# Designing a minibinder against SufU

The target is SufU from Microbacteriaceae, a sulfur transfer protein in iron-sulfur cluster assembly.

Target sequence: MSHELDDLYQQLILEHSRRPMGKGELDAPEGSITASHHEYNPSCGDELTLSIAANPETGELTDLKWEGQGCSISMASASILSQLFKEEGGFTLEEAETRIAAFREMIQSRGTIEPDEDLLGDAVALRGVSQFVMRVKCAMLGWVALEADLRHVRAALVRE

Starting binder, 91 residues: PPDYEALKNPEVAEELRRDPRAAYRRQRTVVREYARDDGPGALRELKEVISIFLRIKGRDDLADQVLEAGGTAPVLAVWLSFYLEIRRALA

Predicted structure:
């Protein structure tokens, strides 16, 4: 049973890398707070820029888009994050931060953390990556970019 | 301990028919919970839950394939094919 589930997860990663979700340009309604952050992994040359649009009154995220190039892990991870965003119909700032923390804990665990599938969705398929230091950095690129974007939105809300 | 009793609830079934995002989330959770279970009747429970879900989504053809499957691997193959259809709809 665990072998069949591992095969399923591998196929999910491949699908996300081949047909990525959320790759494109941000759709930001007039008046939105926007943020964009570029991440680069110097060890492998993977890079991406992830952008968000947020409601200027509440900080709730209304769009999440990215562009980039790199290995299948970094592209699949960004696609998985985008799919989770679409599944939830957007994120509050707290919802996004909670999911980033859960993903970081899982991916840094060397496979010892049982991931919360409600929080992480298809990202649980990346659990096995946690055993490979170089692939951990690849998997984190989009999530770190989002984390930086969220800090910008929070700062903007305080000034508004 | 999973949500298959909830799938028999008519209100849950209607939510799943109407809202692709709710269907997608519940489908994923159900498969993970039941595919990991090694206990007696685990395959039977996996088939029951996935087939109910597929019938709710109007895929009686896939539900029948799931019930006739000879193991976990073919059940998950049917589920994956349907999951990819749902994923494309989110795009």
């Amino acid at each position: 049973m665990s072998h069949e589930l591992d095969d399923l997860y591998q196929q999910l990663i491949l699908e996300h890398s081949r047909r990525p979700m959320g790759k494109g340009e941000l759709d930001a309604p007039e008046g939105s707070i926007t943020a964009s952050h570029h991440e680069y992994n110097p060890s492998c040359g993977d890079e991406l820029t992830l952008s968000i649009a947020a409601n200027p009154e509440t900080g709730e995220l209304t769009d999440l888009k990215w562009e980039g190039q790199g290995c299948s892990i970094s592209m699949a991870s960004a696609s998985i994050l985008s799919q989770l965003f679409k599944e939830e119909g957007g994120f509050t700032l707290e919802e996004a931060e909670t999911r980033i923390a859960a993903f970081r804990e899982m991916i840094q665990s060397r496979g010892t953390i049982e991931p919360d599938e409600d929080l992480l969705g298809d990202a649980v398929a990346l659990r096995g990556v946690s055993q490979f230091v170089m692939r951990v950095k690849c998997a984190m690129l989009g999530w770190v970019a989002l984390e930086a974007d969220l800090r910008h939105v929070r700062a903007a809300l305080v000034r508004e | 301990p999973p949500d298959y009793e909830a799938l028999k609830n008519p209100e849950v079934a209607e939510e799943l028919r109407r809202d692709p995002r709710a269907a997608y989330r519940r489908q994923r959770t159900v498969v993970r919970e039941y595919a990991r279970d090694d206990g007696p009747g685990a395959l039977r429970e996996l088939k029951e839950v996935i087939s109910i879900f597929l019938r709710i989504k109007g895929r009686d053809d896939l539900a029948d394939q799931v019930l006739e499957a000879g193991g976990t691997a073919p059940v998950l193959a049917v589920w994956l094919s349907f999951y990819l259809e749902i994923r494309r709809a989110l795009a």

The site on the target combines nonpolar side chains, including Leu5, Leu8, Leu12 and Met21, with many acidic ones, including Glu87, Glu88, Glu114, Glu117, Asp118 and Asp122. The binder faces it with helices 3 and 6.

All structures here are predicted, and every change in binding is a computational model's judgment rather than a measurement. Each mutant alters the working design, meaning the best binder so far.

## Mutant 1

Q: Binder Leu80 rests against target Leu8 and Gln11, while Ala91 grazes target Met21 and Lys86. What does Leu80→Phe + Ala91→Gln do?

A: The pair is predicted to strengthen binding and is kept. Phe80 holds the old contacts and also reaches target Leu12, while Gln91 settles against Met21. The larger side chains probably cover more nonpolar surface, though their contributions cannot be separated.

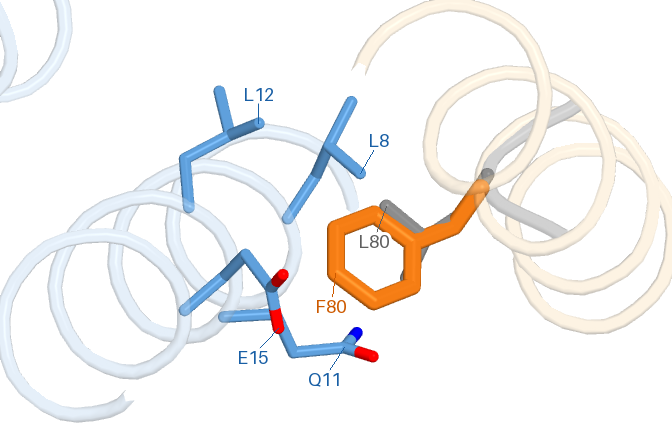
Leu80→Phe, with the old side chain gray, the new one orange, and target Leu8, Gln11, Leu12 and Glu15 blue. Each close-up shows one of several predicted models, with close polar atoms joined by dashes; the discussion ignores those that don't recur across predictions.

## Mutant 2

Q: Binder Gln27 has no steady partner, but Arg87 forms a salt bridge with target Glu15 and hydrogen bonds with His16, Ser79, Gln83 and the Arg19 backbone. How does Gln27→Gly + Arg87→Met fare?

A: By the model, this mutant is more likely to bind, and it becomes the working design. Met87 gives up the polar network but retains arginine's packing against target His16, Met21 and Gln83. Nonpolar contact may be enough here, although Gly27 could also contribute.

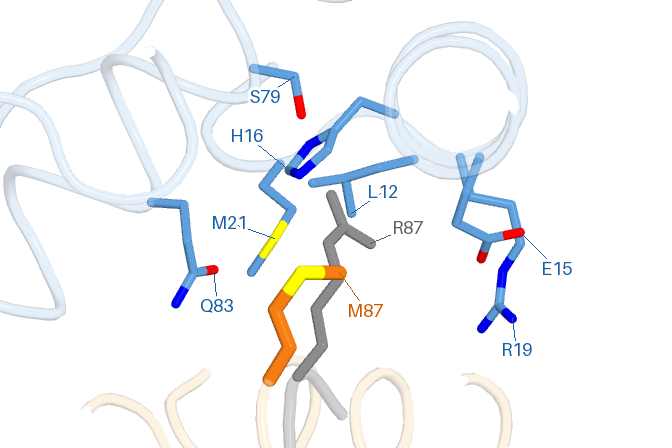
Arg87→Met among target Glu15, His16, Met21 and Gln83.

## Mutant 3

Q: Binder Arg25 makes salt bridges with target Glu87 and Glu88, Arg21 brushes the same region, and Asp37 skims target Met1. What follows from Arg21→Gln + Arg25→His + Asp37→Gly?

A: Binding is predicted to weaken greatly, and the mutations are dropped. No reliable bound arrangement emerges. Removing positive charges beside an acidic patch is a plausible cause.

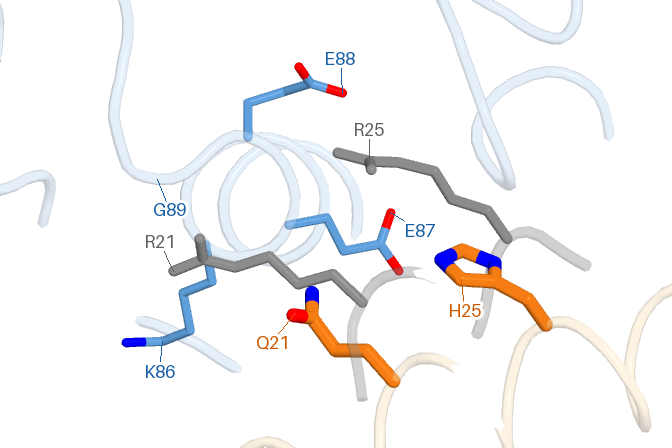
Arg21→Gln + Arg25→His near target Lys86, Glu87, Glu88 and Gly89.

## Mutant 4

Q: Binder Tyr83 lies against target Asp122 and hydrogen-bonds to it. What happens with Tyr83→His alone?

A: The model finds this mutant far less likely to bind, so Tyr83 stays. His83 preserves the hydrogen bond but loses the packing, and binder Arg25 loses its salt bridge to target Glu87. In this setting, the smaller ring may support the interface less well.

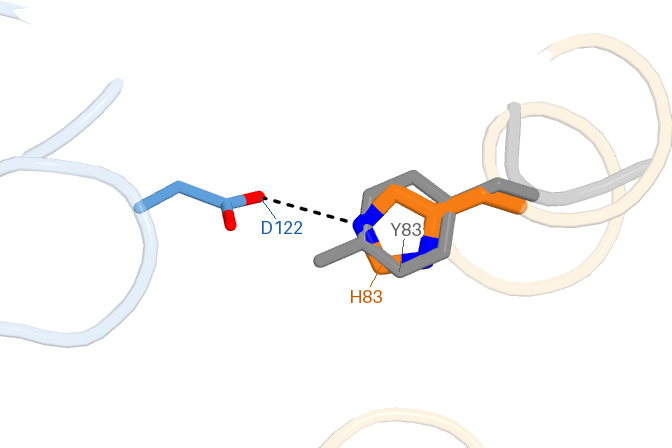
Tyr83→His beside target Asp122.

## Mutant 5

Q: Binder Ala35 touches target Met1 and Leu5, and Arg36 also leans on Leu5. What comes of Ala35→Met + Arg36→Phe?

A: A large weakening of binding is predicted, and neither is kept. The model cannot place the binder with confidence. Added bulk may crowd the start of the target chain, or the lost charge may matter.

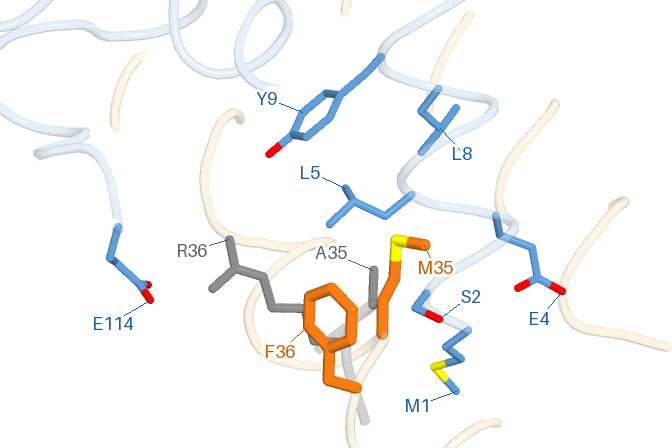
Ala35→Met + Arg36→Phe near target Met1, Leu5 and Glu114.

## Mutant 6

Q: Binder Asn9 has no lasting target contact, and Arg21 only grazes target Lys86, Glu87 and Gly89. What does Asn9→Asp + Arg21→Lys bring?

A: The mutant is much less likely to bind, by the model, and is set aside. It yields no dependable complex. The sparse contacts of the old residues do not explain this.

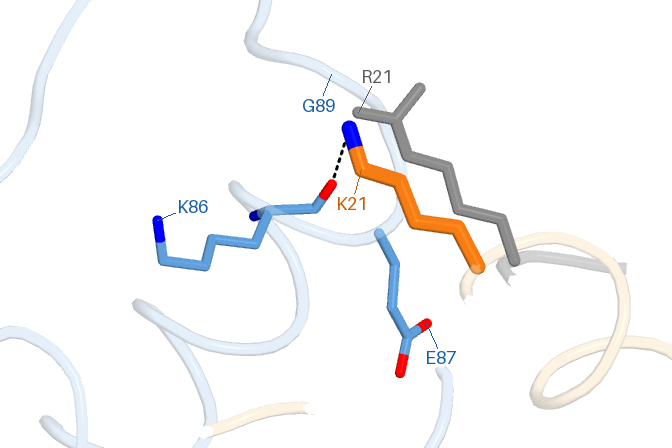
Arg21→Lys near target Lys86, Glu87 and Gly89.

## Mutant 7

Q: Binder Arg26 lacks a steady partner, Arg32 forms a salt bridge with target Glu117, and Tyr83 meets target Asp122. How does Arg26→Phe + Arg32→Tyr + Tyr83→His turn out?

A: Together they are predicted to strengthen binding, and all three carry forward. Tyr32 hydrogen-bonds to target Glu114 and lies against Glu117 and Val124. Phe26 makes no steady contact, and His83 hardly reaches target Asp122, which binder Tyr24 and Arg28 now cover. Since His83 alone is unfavorable, its companions apparently compensate, perhaps through the new ring at 32.

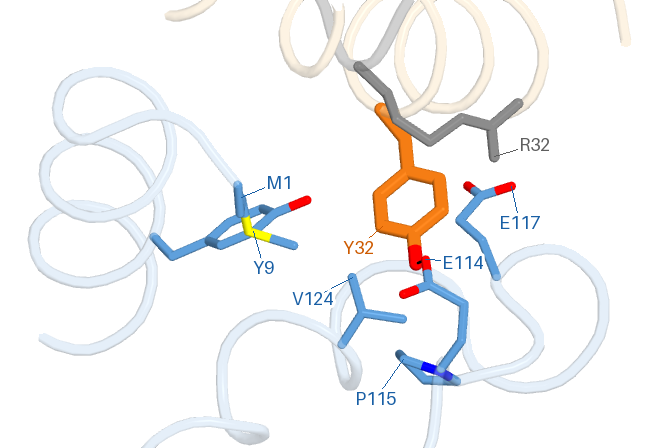
Arg32→Tyr among target Glu114, Pro115, Glu117 and Val124.

## Mutant 8

Q: Binder Ala73 skims target Glu4, Leu76 rests on it, and Phe80 covers target Leu8, Gln11 and Leu12. What about Ala73→Leu + Leu76→Phe + Phe80→Glu?

A: By the model, binding becomes far less likely, and the working design stands. No convincing placement is found. Putting a carboxylate against leucines is probably costly, though the two enlarged side chains could also interfere.

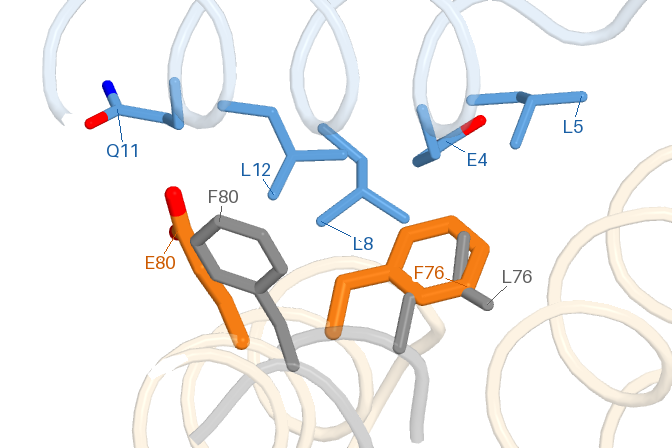
Leu76→Phe + Phe80→Glu near target Glu4, Leu8, Gln11 and Leu12.

## Mutant 9

Q: Binder Arg25 now hydrogen-bonds to the backbone of target Glu87. What is the effect of Arg25→Lys?

A: It is predicted to strengthen binding and joins the working design. Lys25 lies along target Glu87 and forms a salt bridge with Glu88, while binder Gln91 gains a hydrogen bond to the target's Arg19 backbone. The charge is unchanged, so lysine's shape probably suits this acidic pair better.

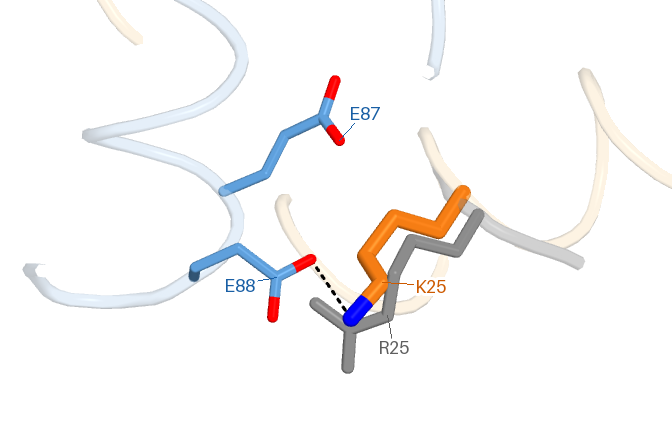
Arg25→Lys beside target Glu87 and Glu88.

## Mutant 10

Q: Binder Phe80 sits against target Leu8, Gln11 and Leu12. What does adding a hydroxyl through Phe80→Tyr do?

A: Predicted binding weakens sharply, so Phe80 remains. Tyr80 keeps those contacts and adds hydrogen bonds to the backbone of Gln11 and Leu12, but binder Tyr24, Tyr32 and Gln91 lose contacts elsewhere. Accommodating a polar group here may cost more than its bonds repay.

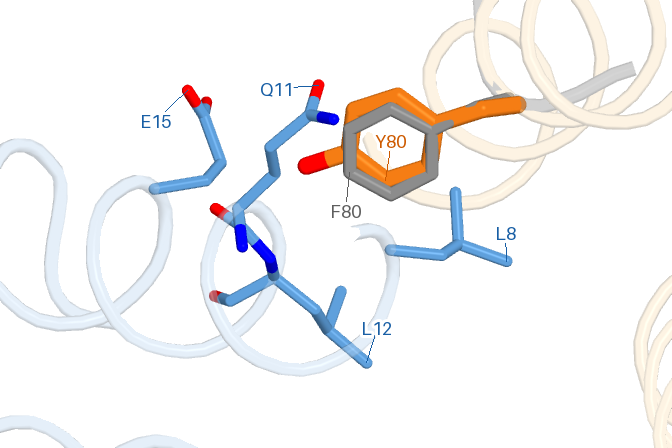
Phe80→Tyr with target Leu8, Gln11, Leu12 and Glu15.

## Mutant 11

Q: Binder Arg28 makes salt bridges with target Glu87, Glu117 and Asp122. Arg21 contacts target Lys86 and Glu87, and Gln91 contacts target Arg19 and Met21. Where does Arg21→Lys + Arg28→Asp + Gln91→Tyr lead?

A: This mutant is far less likely to bind, by the model, and is discarded. Its position on the target is uncertain. Asp28 would face an acidic cluster, making repulsion a likely factor, although that mutation is not tested alone.

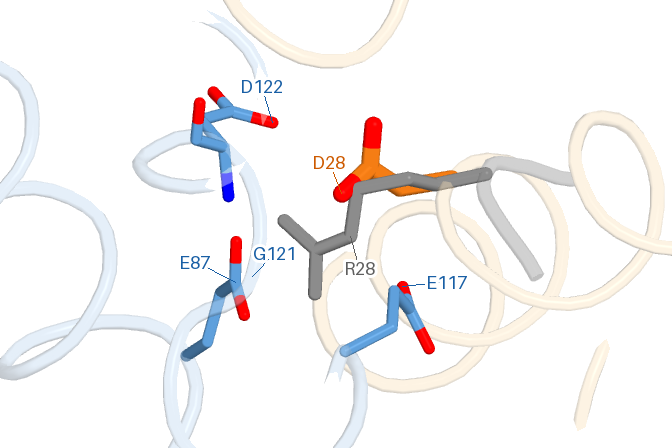
Arg28→Asp, overlaid on the working design's pose, with target Glu87, Glu117, Gly121 and Asp122.

## Mutant 12

Q: Binder Ala73 lightly touches target Glu4, and Phe80 covers target Leu8, Gln11 and Leu12. How does Ala73→Gln + Phe80→Trp compare?

A: The pair is predicted to weaken binding and is not kept. Gln73 stays peripheral. Trp80 retains the packing and hydrogen-bonds to Gln11, but binder Met87 loses target His16. The larger ring may disturb how helix 6 sits.

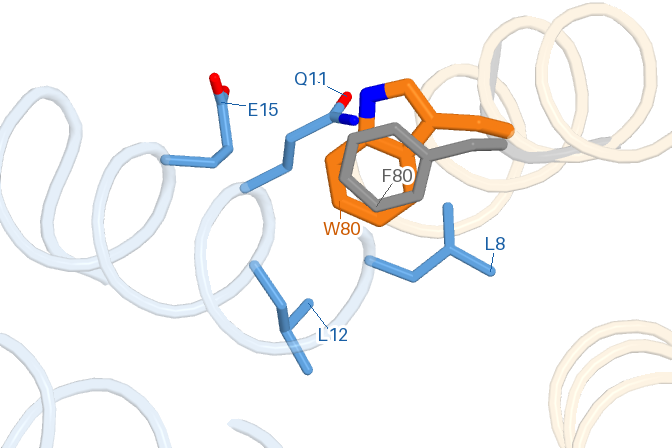
Phe80→Trp with target Leu8, Gln11, Leu12 and Glu15.

## Mutant 13

Q: Binder Arg36 pairs with target Glu114, Trp79 rests on target Leu8, and Gln91 meets target Arg19 and Met21. What results from Arg36→Ile + Trp79→Phe + Gln91→Glu?

A: The model makes binding much less likely, and all three are dropped. Ile36 trades the salt bridge for contact with target Leu5, Phe79 has no steady partner, and Glu91 only brushes target Met21 and Lys86. These separate losses probably add up.

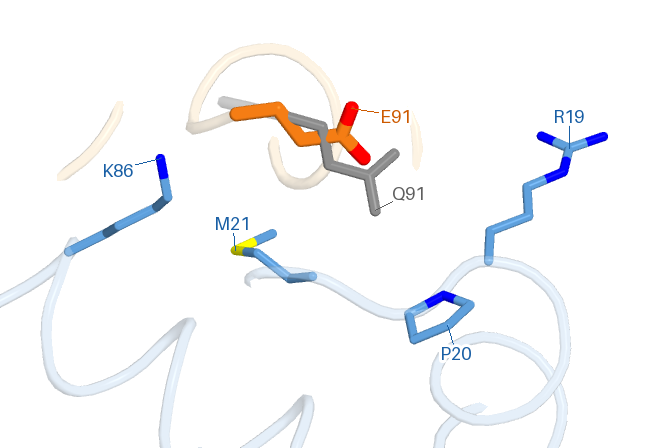
Gln91→Glu near target Arg19, Pro20, Met21 and Lys86.

## Mutant 14

Q: Binder Tyr24 touches target Gln83 and hydrogen-bonds to Asp122, while Met87 leans on target His16. What does Tyr24→His + Met87→Thr do?

A: It is predicted to weaken binding greatly, leaving the working design unchanged. His24 bonds to target Glu87 instead, Thr87 scarcely reaches target Met21 and Gln83, and binder Arg28 loses its salt bridge to Asp122. Both replacements may be too short.

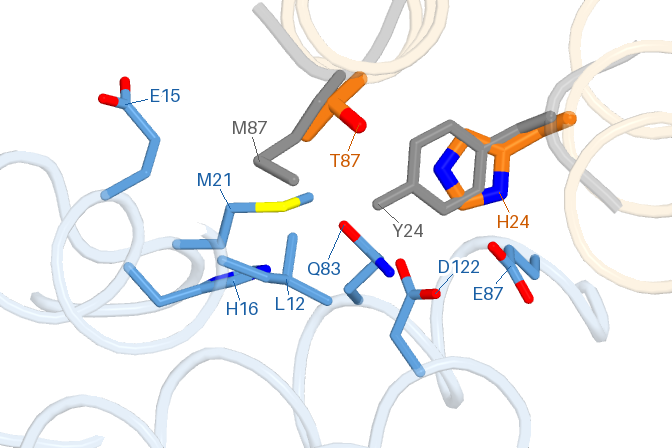
Tyr24→His + Met87→Thr with target His16, Met21, Gln83, Glu87 and Asp122.

## Mutant 15

Q: Binder Leu84 lies against target Glu15, and the backbone of Leu90 hydrogen-bonds to target Lys86. How does Leu84→Arg + Leu90→Ile fare?

A: By the model, the mutant is less likely to bind, so both leucines stay. Arg84 adds a salt bridge to Glu15, while Ile90 touches target Glu87 and loses the Lys86 bond. Hydrogen bonds from binder Tyr32 and Gln91 also disappear, perhaps outweighing the new charge pair.

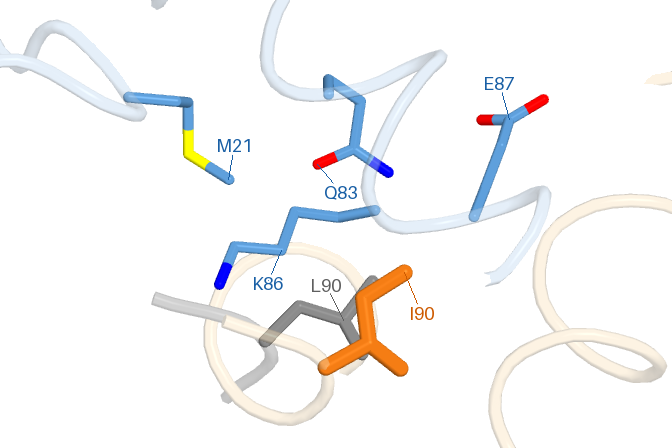
Leu90→Ile near target Met21, Gln83, Lys86 and Glu87.

## Mutant 16

Q: Binder Leu76 and Leu84 rest on target Glu4 and Glu15, respectively. What follows from Leu76→Ala + Leu84→Tyr?

A: Much weaker binding is predicted, and the pair is set aside. The binder shifts, bringing Ala76 onto target Leu8 and Gln11, and Tyr84 onto target Arg19 and Met21. The leucines may help hold helix 6 in register.

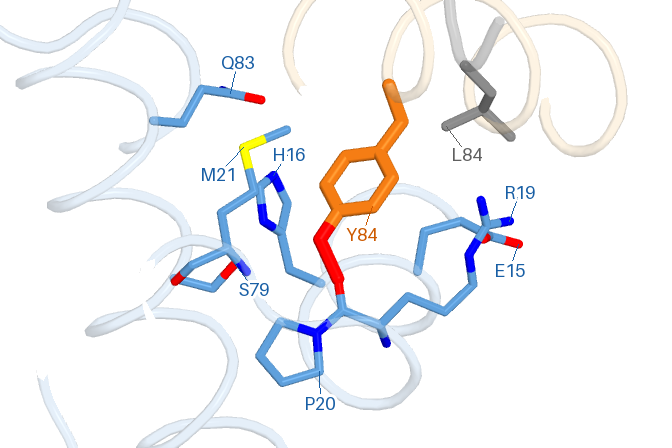
Leu84→Tyr near target Glu15, His16, Arg19 and Met21.

## Mutant 17

Q: Binder Thr29 hydrogen-bonds to target Glu117, while Tyr34 and Gly39 have no steady partners. What comes of Thr29→Lys + Tyr34→Arg + Gly39→Ser?

A: The mutant is more likely to bind, by the model, and is kept. Lys29 forms a salt bridge with target Asp118, Arg34 grazes target Met1, and Ser39 makes no lasting contact. Extra positive charge plausibly suits this acidic surface, though no single mutation can take the credit.

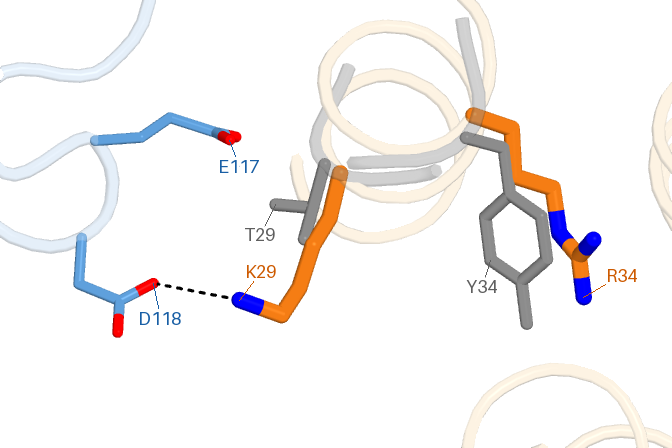
Thr29→Lys + Tyr34→Arg with target Glu117 and Asp118.

## What this target wants

Mutant 17 is the best design overall and, by the model, far more likely to bind than the start.

Final sequence: PPDYEALKNPEVAEELRRDPRAAYKFGRKVVYERARDDSPGALRELKEVISIFLRIKGRDDLADQVLEAGGTAPVLAVWFSFHLEIMRALQ

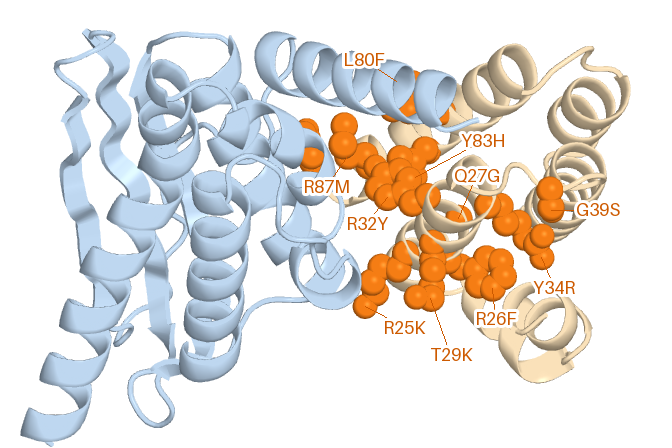
The final complex, with the target pale blue, the binder pale orange, and side chains that differ from the start as orange spheres.

On binder helix 3, the predictions favor positive side chains facing the target's acids: Lys25, Arg28, Lys29 and Arg36. Tyr24 and Tyr32 supply aromatic packing among them. Arg21 also seems worth keeping, although it only ever changes alongside other residues.

On helix 6, they favor well-fitted nonpolar side chains: Trp79 and Phe80 over the target's leucines, Leu76 and Leu84 alongside, and Met87 against target His16, Met21 and Gln83.

The predictions disfavor hydroxyl or acidic groups at binder position 80, and combinations that remove positive charge at 25, 28 or 36 or shorten the side chains at 24, 76 or 79. An added hydrogen bond or salt bridge is no guarantee of stronger predicted binding, so judge each by what happens across the whole interface.